Recognition of an IclR-type helix-turn-helix protein by a minibinder

The target was an HTH iclR-type domain-containing protein from Asticcacaulis: MIKDTDVQTKSVSGSQTLVRGLMIVEAVASGLVTLNDIAERAGLARSTAYRLASTLVEQGYLSVAPRDAGGGGYRLGDKFLRLSQQANGANG

The starting design was a helical minibinder of 89 residues: PSEAEVERRARRLVERALEFLEDVLGAESVREILRDPSYRRFLERVARRVARSERPEEKERLLYKAALDVFAGGLDFRPVEEAVDRALA

Co-folded model of the target and the binder:
């Protein structure tokens, strides 16, 4: 039926892109650090996951860095902390 | 910086870029891509550009982004090298 299948596959490309980006963020939040693992979790080709992750990095929702004390790969960006502080500070 | 210093810095940068790529893509994926020697030569060219720049430590991330654009993103070498040149200008 259109709602069960076509909405998921035919949903507006922007909505699908948003869902895919959120899935990437959630994969990273769950502890996945490599692009291959993130792409697999999100059900995406590696190049598609890379383009979406790159946008998330540009916007501050992810970071990707070489090895340091915490290891290399993808991590959540500091945008989440900043947004949380804005929301809590305004209420607080 | 001297040419010898540039080459030493570039070798270290390539080593770090390869470690970074392994952390992000997995060692097997990187090894398979490197079967084509043009990919290592690409890293060397970008690393030399960074090594010659002012404050190369601050510019090291340009190499990492360029490496991912090519190894993970499938972008062609030349446009990525041109983007690095613009960012270093």
């Amino acid at each position: 039926m259109i709602k069960d299948t076509d909405v998921q596959t035919k949903s507006v490309s922007g909505s699908q892109t948003l869902v895919r980006g959120l899935m990437i963020v959630e994969a990273v939040a769950s502890g996945l650090v490599t692009l291959n693992d993130i792409a697999e979790r999100a059900g995406l080709a590696r190049s598609t996951a890379y383009r979406l992750a790159s946008t998330l990095v540009e916007q501050g929702y992810l970071s990707v860095a070489p090895r340091d004390a915490g290891g290399g790969g993808y991590r959540l960006g500091d945008k989440f902390l900043r947004l949380s502080q804005q929301a809590n500070g305004a209420n607080g | 910086p001297s040419e010898a210093e540039v080459e030493r810095r570039a070798r270290r940068l390539v080593e770090r870029a390869l470690e970074f790529l392994e952390d992000v893509l997995g060692a097997e994926s990187v090894r398979e891509i490197l079967r084509d020697p043009s990919y290592r030569r690409f890293l060397e060219r970008v690393a030399r550009r960074v090594a010659r720049s002012e404050r190369p430590e601050e510019k090291e991330r340009l190499l990492y982004k360029a490496a991912l654009d090519v190894f993970a993103g499938g972008l062609d070498f030349r446009p990525v090298e041109e983007a690095v040149d613009r960012a270093l200008a």

The site spanned the target's helical residues Leu35, Asn36 and Tyr50 and a neighbouring region of strands and loop. From binder helix 1, Phe20 lay against target Val64, Ala65 and Pro66, while Asp23 formed a salt bridge with target Arg67. Binder Val24, Leu25 and Ser29 gathered around target Leu35 and Asn36. From binder helix 4, Tyr64 met target Pro66, and Leu68, Asp69 and Ala72 engaged target Tyr50.

All structures and outcomes were obtained by computation, not by experiment. Each candidate was made from, and compared with, the best design so far, called the baseline.

(1) With V24A+I33F+R40Q+K65F, predicted binding was greatly weakened relative to the baseline. Binder Val24 had rested on target Tyr74 and shared a backbone hydrogen bond with target Leu35. Alanine could keep that bond but would offer less supporting bulk. The other mutated positions had made little or no contact, which suggested position 24 as a cause, but the candidate could not be placed reliably on the target.

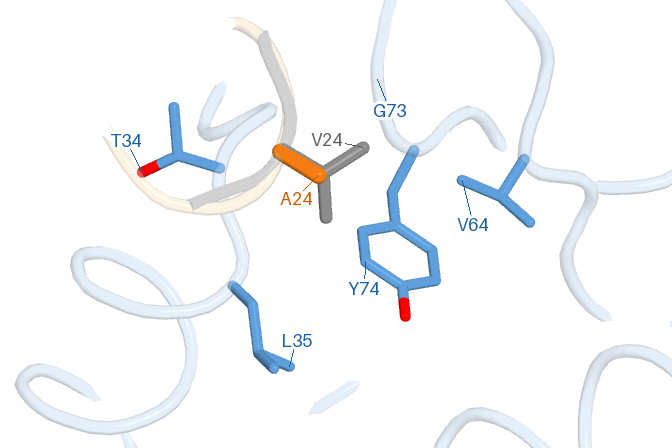
V24A, overlaid on the earlier pose near target Leu35 and Tyr74, with the old side chain gray, the new one orange and target residues blue. In every panel, a dashed line is a polar contact in that particular model; the text follows the consensus of the predictions, so the two can differ.

(2) The binder was altered by V24W+A72M, and its modelled grip loosened sharply. Small binder side chains, which had fitted against target Tyr74 and Tyr50 respectively, gave way to much larger ones. Crowding at either aromatic ring was plausible, although no dependable structure emerged to show it.

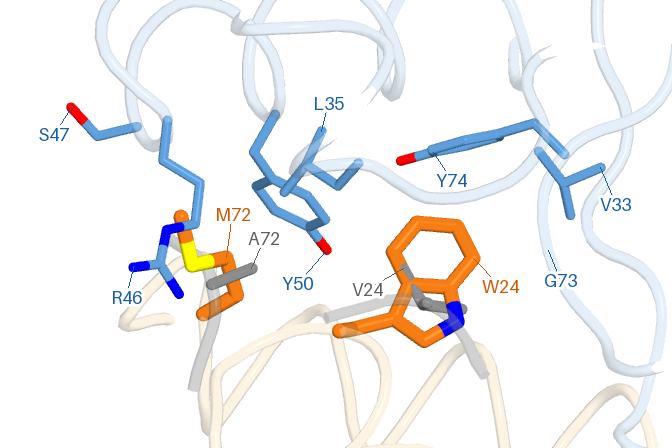
V24W+A72M, with target Leu35, Tyr50 and Tyr74.

(3) Next to the baseline, the D23Q+V24I+K65V+D69W candidate was predicted to bind far worse. Glutamine at binder position 23 lacked the charge that had paired with target Arg67, and tryptophan at 69 replaced a compact hydrogen-bonding partner of target Tyr50. Either loss, or the extra bulk at binder position 24, might have mattered. The bound arrangement was uncertain.

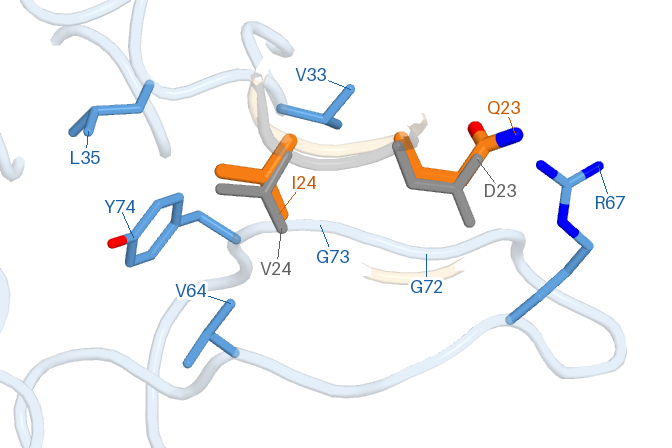
D23Q+V24I, overlaid on the earlier pose near target Leu35, Arg67 and Tyr74.

(4) With D23E+S29T, predicted binding improved, and this candidate became the baseline. In place of the aspartate's salt bridge, the longer binder Glu23 lay along target Arg67 and hydrogen-bonded to its backbone. Binder Thr29, in helix 2, retained the hydrogen bond to target Asn36, and binder Arg16 gained a salt bridge with target Asp68. Glutamate's reach may have suited this loop better, though neither mutation was tested alone.

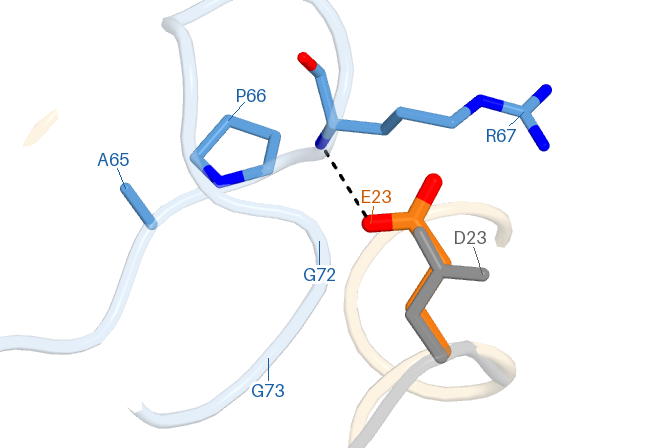
D23E, with target Pro66, Arg67 and Gly72.

(5) The mutations A27P+K59R tightened the computed grip and were carried forward. Neither binder position, in helices 2 and 4 respectively, touched the target consistently before or after, and binder Leu68 lost its contact with target Val64. The contacts therefore did not explain the gain. Proline near the start of a helix can restrain the backbone, which offered one possible reason.

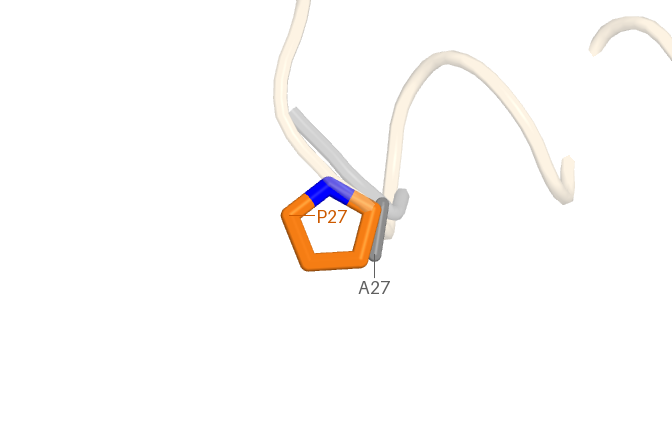
A27P, with no target residue near enough to be drawn.

(6) Compared with the baseline, R9L+E23D+Y64Q+D85E was expected to bind far worse. The binder adopted a different pose, in which its Asp23 no longer engaged target Arg67 or Gly72, and its Gln64 lacked the tyrosine's contact with target Pro66. Binder positions 9 and 85 stayed out of the interface. Shortening the acid and removing the ring together may have released the target's loop.

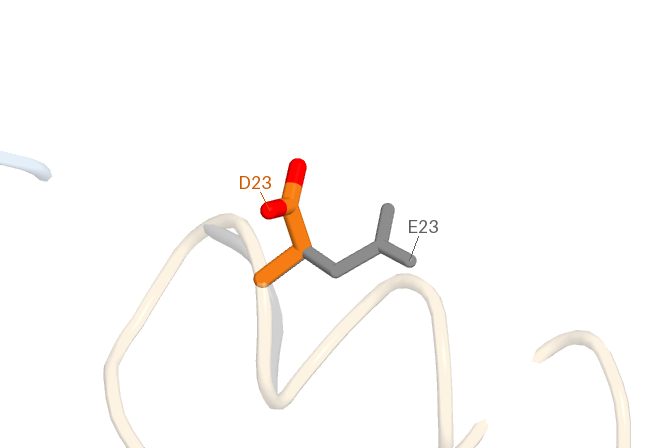
E23D, with the old binder overlaid on the new pose and no target residue near enough to be drawn.

(7) For R16M+K65R+F71D+A72L, the prediction was much weaker binding, with no well-defined complex. Methionine could not preserve the salt bridge from binder Arg16 to target Asp68, and leucine enlarged binder position 72 beside target Tyr50. Binder Phe71 had only grazed target Arg46, but an aspartate there might have disturbed the binder's own packing. These effects could not be separated.

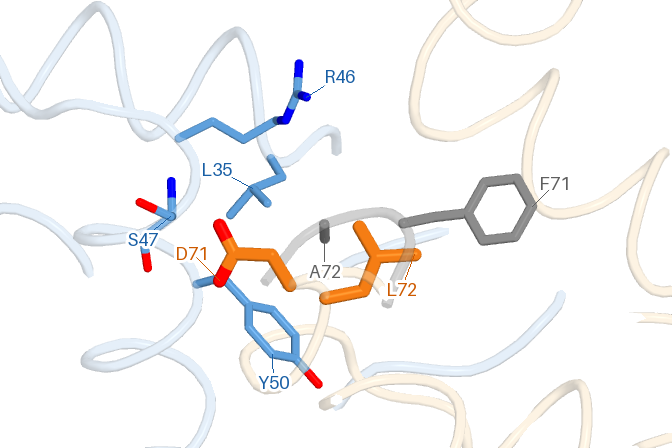
F71D+A72L, overlaid on the earlier pose near target Arg46, Ser47 and Tyr50.

(8) Binder helix 4 was altered by Y64R+L68V, and the predicted grip became far looser. Binder Tyr64 had covered target Pro66, while binder Leu68 had reached target Tyr50. A flexible cation and a shorter, branched side chain probably matched these nonpolar surfaces poorly, though the model settled on no trustworthy placement.

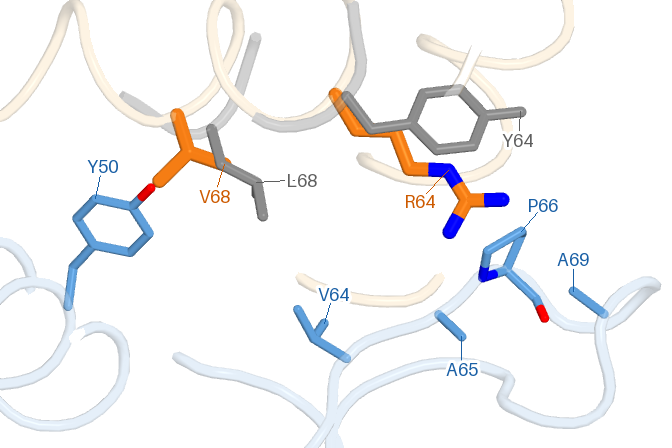
Y64R+L68V, overlaid on the earlier pose near target Tyr50, Val64 and Pro66.

(9) The L25A+E32D+F71V+G73T candidate was computed to bind far worse than the baseline, and its position on the target was unresolved. Alanine removed most of the binder side chain that had met target Leu35. Threonine added bulk where binder Gly73 had skimmed target Ser47 and Tyr50. A gap at one place or crowding at the other could have been responsible; binder positions 32 and 71 had made little or no contact.

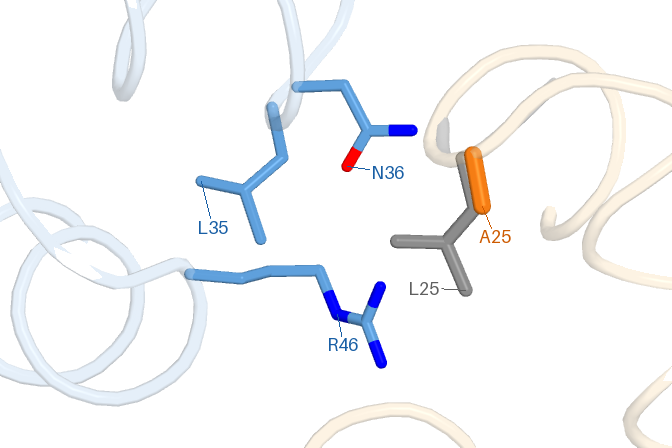
L25A, overlaid on the earlier pose near target Leu35, Asn36 and Arg46.

(10) With L25F+Y64M, modelled binding fell steeply, and no reliable complex was obtained. Both replacements were hydrophobic, but the binder now offered a ring to target Leu35 and a flexible chain to target Pro66. Shape therefore seemed to matter, beyond nonpolar character, at one or both positions.

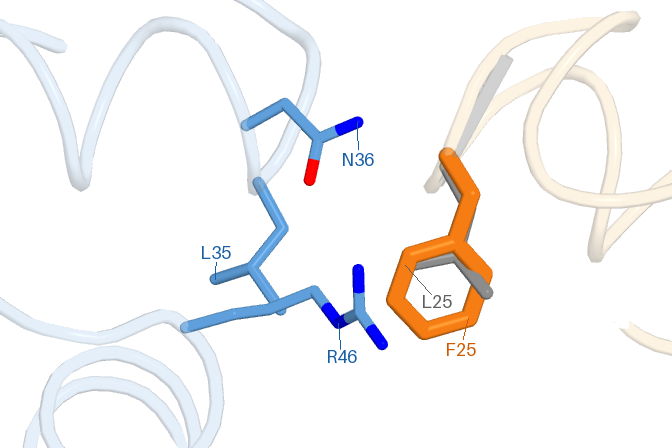
L25F, overlaid on the earlier pose near target Leu35 and Asn36.

(11) Introducing T29A+R78E greatly loosened the expected grip and left the pose in doubt. Alanine lacked the hydroxyl with which binder Thr29 had bonded to target Asn36, making this the more direct explanation. Binder Arg78, in helix 5, had no lasting target contact, but reversing its charge could have acted indirectly.

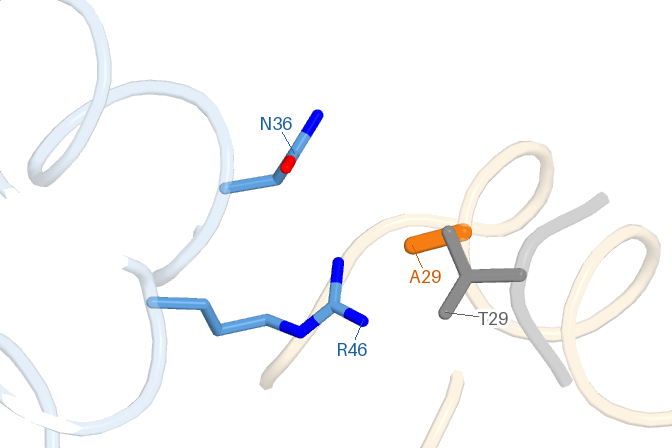
T29A, with target Asn36 and Arg46.

(12) Next to the baseline, Y39K+Y64F+L75Y+F77I was predicted to bind better, and all four mutations were retained. Binder Phe64 still lay on target Pro66, so that contact did not require the tyrosine hydroxyl. In a binder loop, Tyr75 made a new contact with target Arg51, a type of side chain that often lies well against aromatic rings. Binder positions 39 and 77 remained outside the interface. No single mutation could be credited.

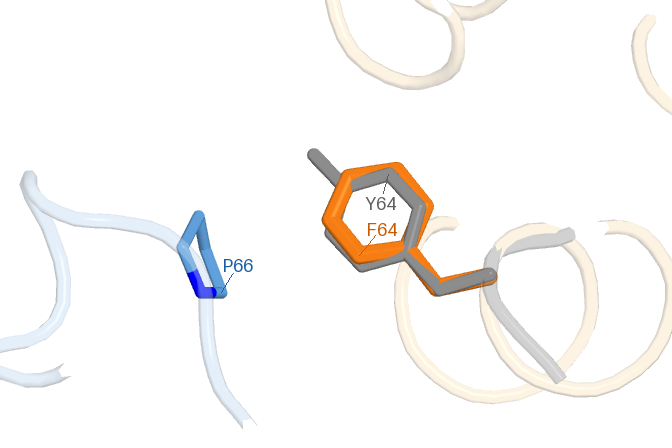
Y64F, with target Pro66.

(13) With E23T+L68W, computed binding was severely weakened, and no convincing placement was found. Threonine was probably too short to reproduce the bond from binder Glu23 to the backbone of target Arg67. Binder Leu68, which in this baseline touched both target Tyr50 and Val64, may also have occupied a space too small for tryptophan.

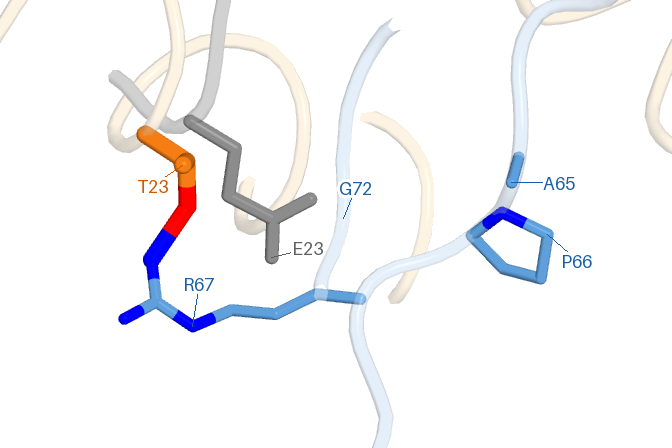
E23T, with target Pro66, Arg67 and Gly72.

(14) The binder was altered by P1M+Y75G, and its predicted grip stayed about as it was, so the baseline was kept. Binder position 1 did not engage the target in either form. Glycine abolished the contact between binder Tyr75 and target Arg51 at little apparent cost, suggesting that this contact had not been the main source of the gain in candidate 12.

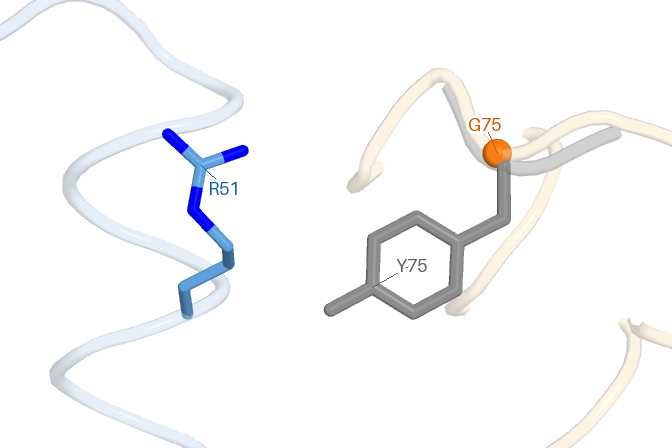
Y75G, with target Arg51.

(15) Against the baseline, T29S+I33K+Y75M+I77M was modelled as binding far worse. Binder Ser29 only brushed target Asn36, and binder Lys33 brought a positive charge close to target Arg46. Neither new methionine engaged the target. Serine had supported the hydrogen bond in the starting design, and binder Tyr75 had appeared dispensable, so charge repulsion was a reasonable, though unisolated, explanation.

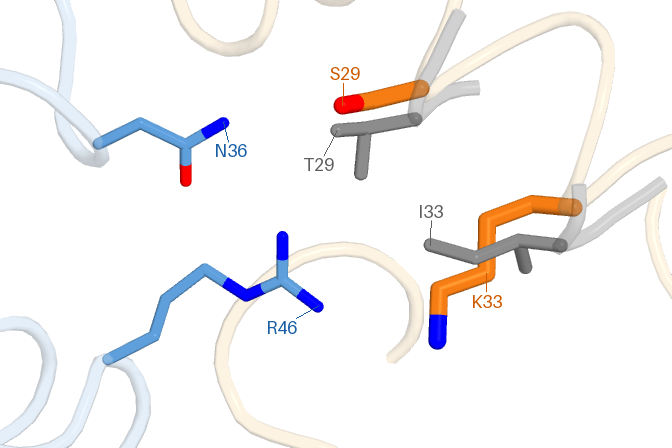
T29S+I33K, with target Asn36 and Arg46.

(16) With R16K+F64Y, predicted binding was essentially unchanged, and the mutations were not adopted. Binder Lys16 made only marginal contact with target Asp68 in place of the salt bridge, while binder Tyr64 kept a ring on target Pro66. Unless opposing effects cancelled, the salt bridge contributed little and either aromatic residue served.

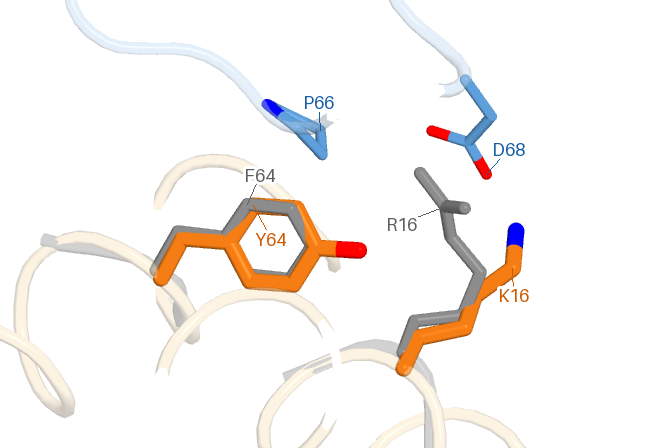
R16K+F64Y, with target Pro66 and Asp68.

(17) The mutations L25A+T29A+F64R+Y75G left the modelled grip far looser. Binder Ala25 kept the backbone hydrogen bond to target Asn36 but lost the packing against target Leu35, and binder positions 29 and 75 disengaged. Binder Arg64 still touched target Pro66, while binder Glu23 slipped off target Gly72. New contacts from binder Val24 to target Val64 and from binder Phe71 to target Arg46 did not compensate. The losses at binder positions 25 and 29 were likely contributors, consistent with candidates 9 and 11.

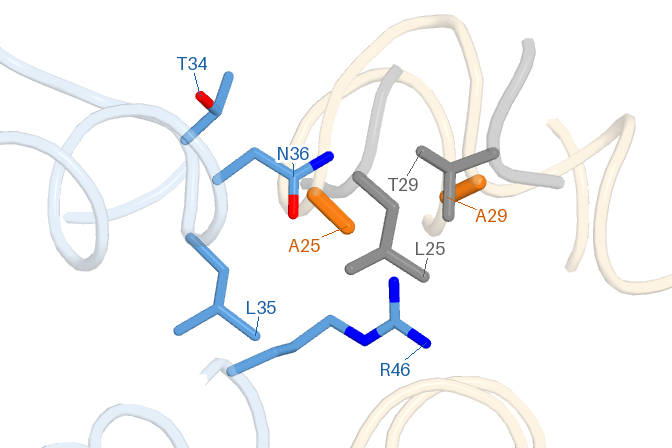
L25A+T29A, with target Leu35 and Asn36.

The best design was candidate 12, which carried D23E+A27P+S29T+Y39K+K59R+Y64F+L75Y+F77I. Its interface was modelled with confidence, and it was predicted to bind far better than the starting design. Its sequence was: PSEAEVERRARRLVERALEFLEEVLGPETVREILRDPSKRRFLERVARRVARSERPEERERLLFKAALDVFAGGYDIRPVEEAVDRALA

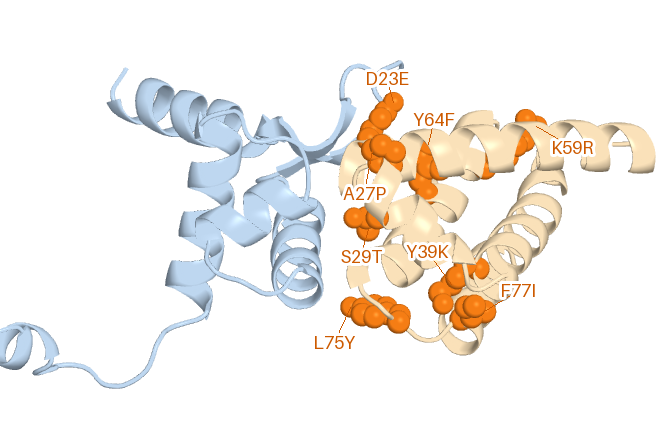
The final complex, with the target pale blue, the binder pale orange and side chains that differ from the start as orange spheres.

Taken together, the predictions favored a binder that held three neighbouring patches, although every preference was inferred from combined mutations. Along target Val64 to Arg67, they favored glutamate at binder position 23 and either phenylalanine or tyrosine at 64, alongside binder Phe20, which was never varied. At target Leu35 and Asn36, they favored medium-sized aliphatic side chains, binder Val24 and Leu25, beside backbone hydrogen bonds, together with the hydroxyl of binder Thr29. Around target Tyr50, they favored binder Leu68 for packing, Asp69 for hydrogen bonding, and the small Ala72 and Gly73, the last making a backbone hydrogen bond to target Arg51.

Binder Arg16 and Tyr75 appeared replaceable despite their visible contacts. The predictions disfavored candidates that changed the size of binder residues 24, 25, 68 or 72, shortened residue 23, removed the hydroxyl at 29 or the ring at 64, or placed a positive charge beside target Arg46.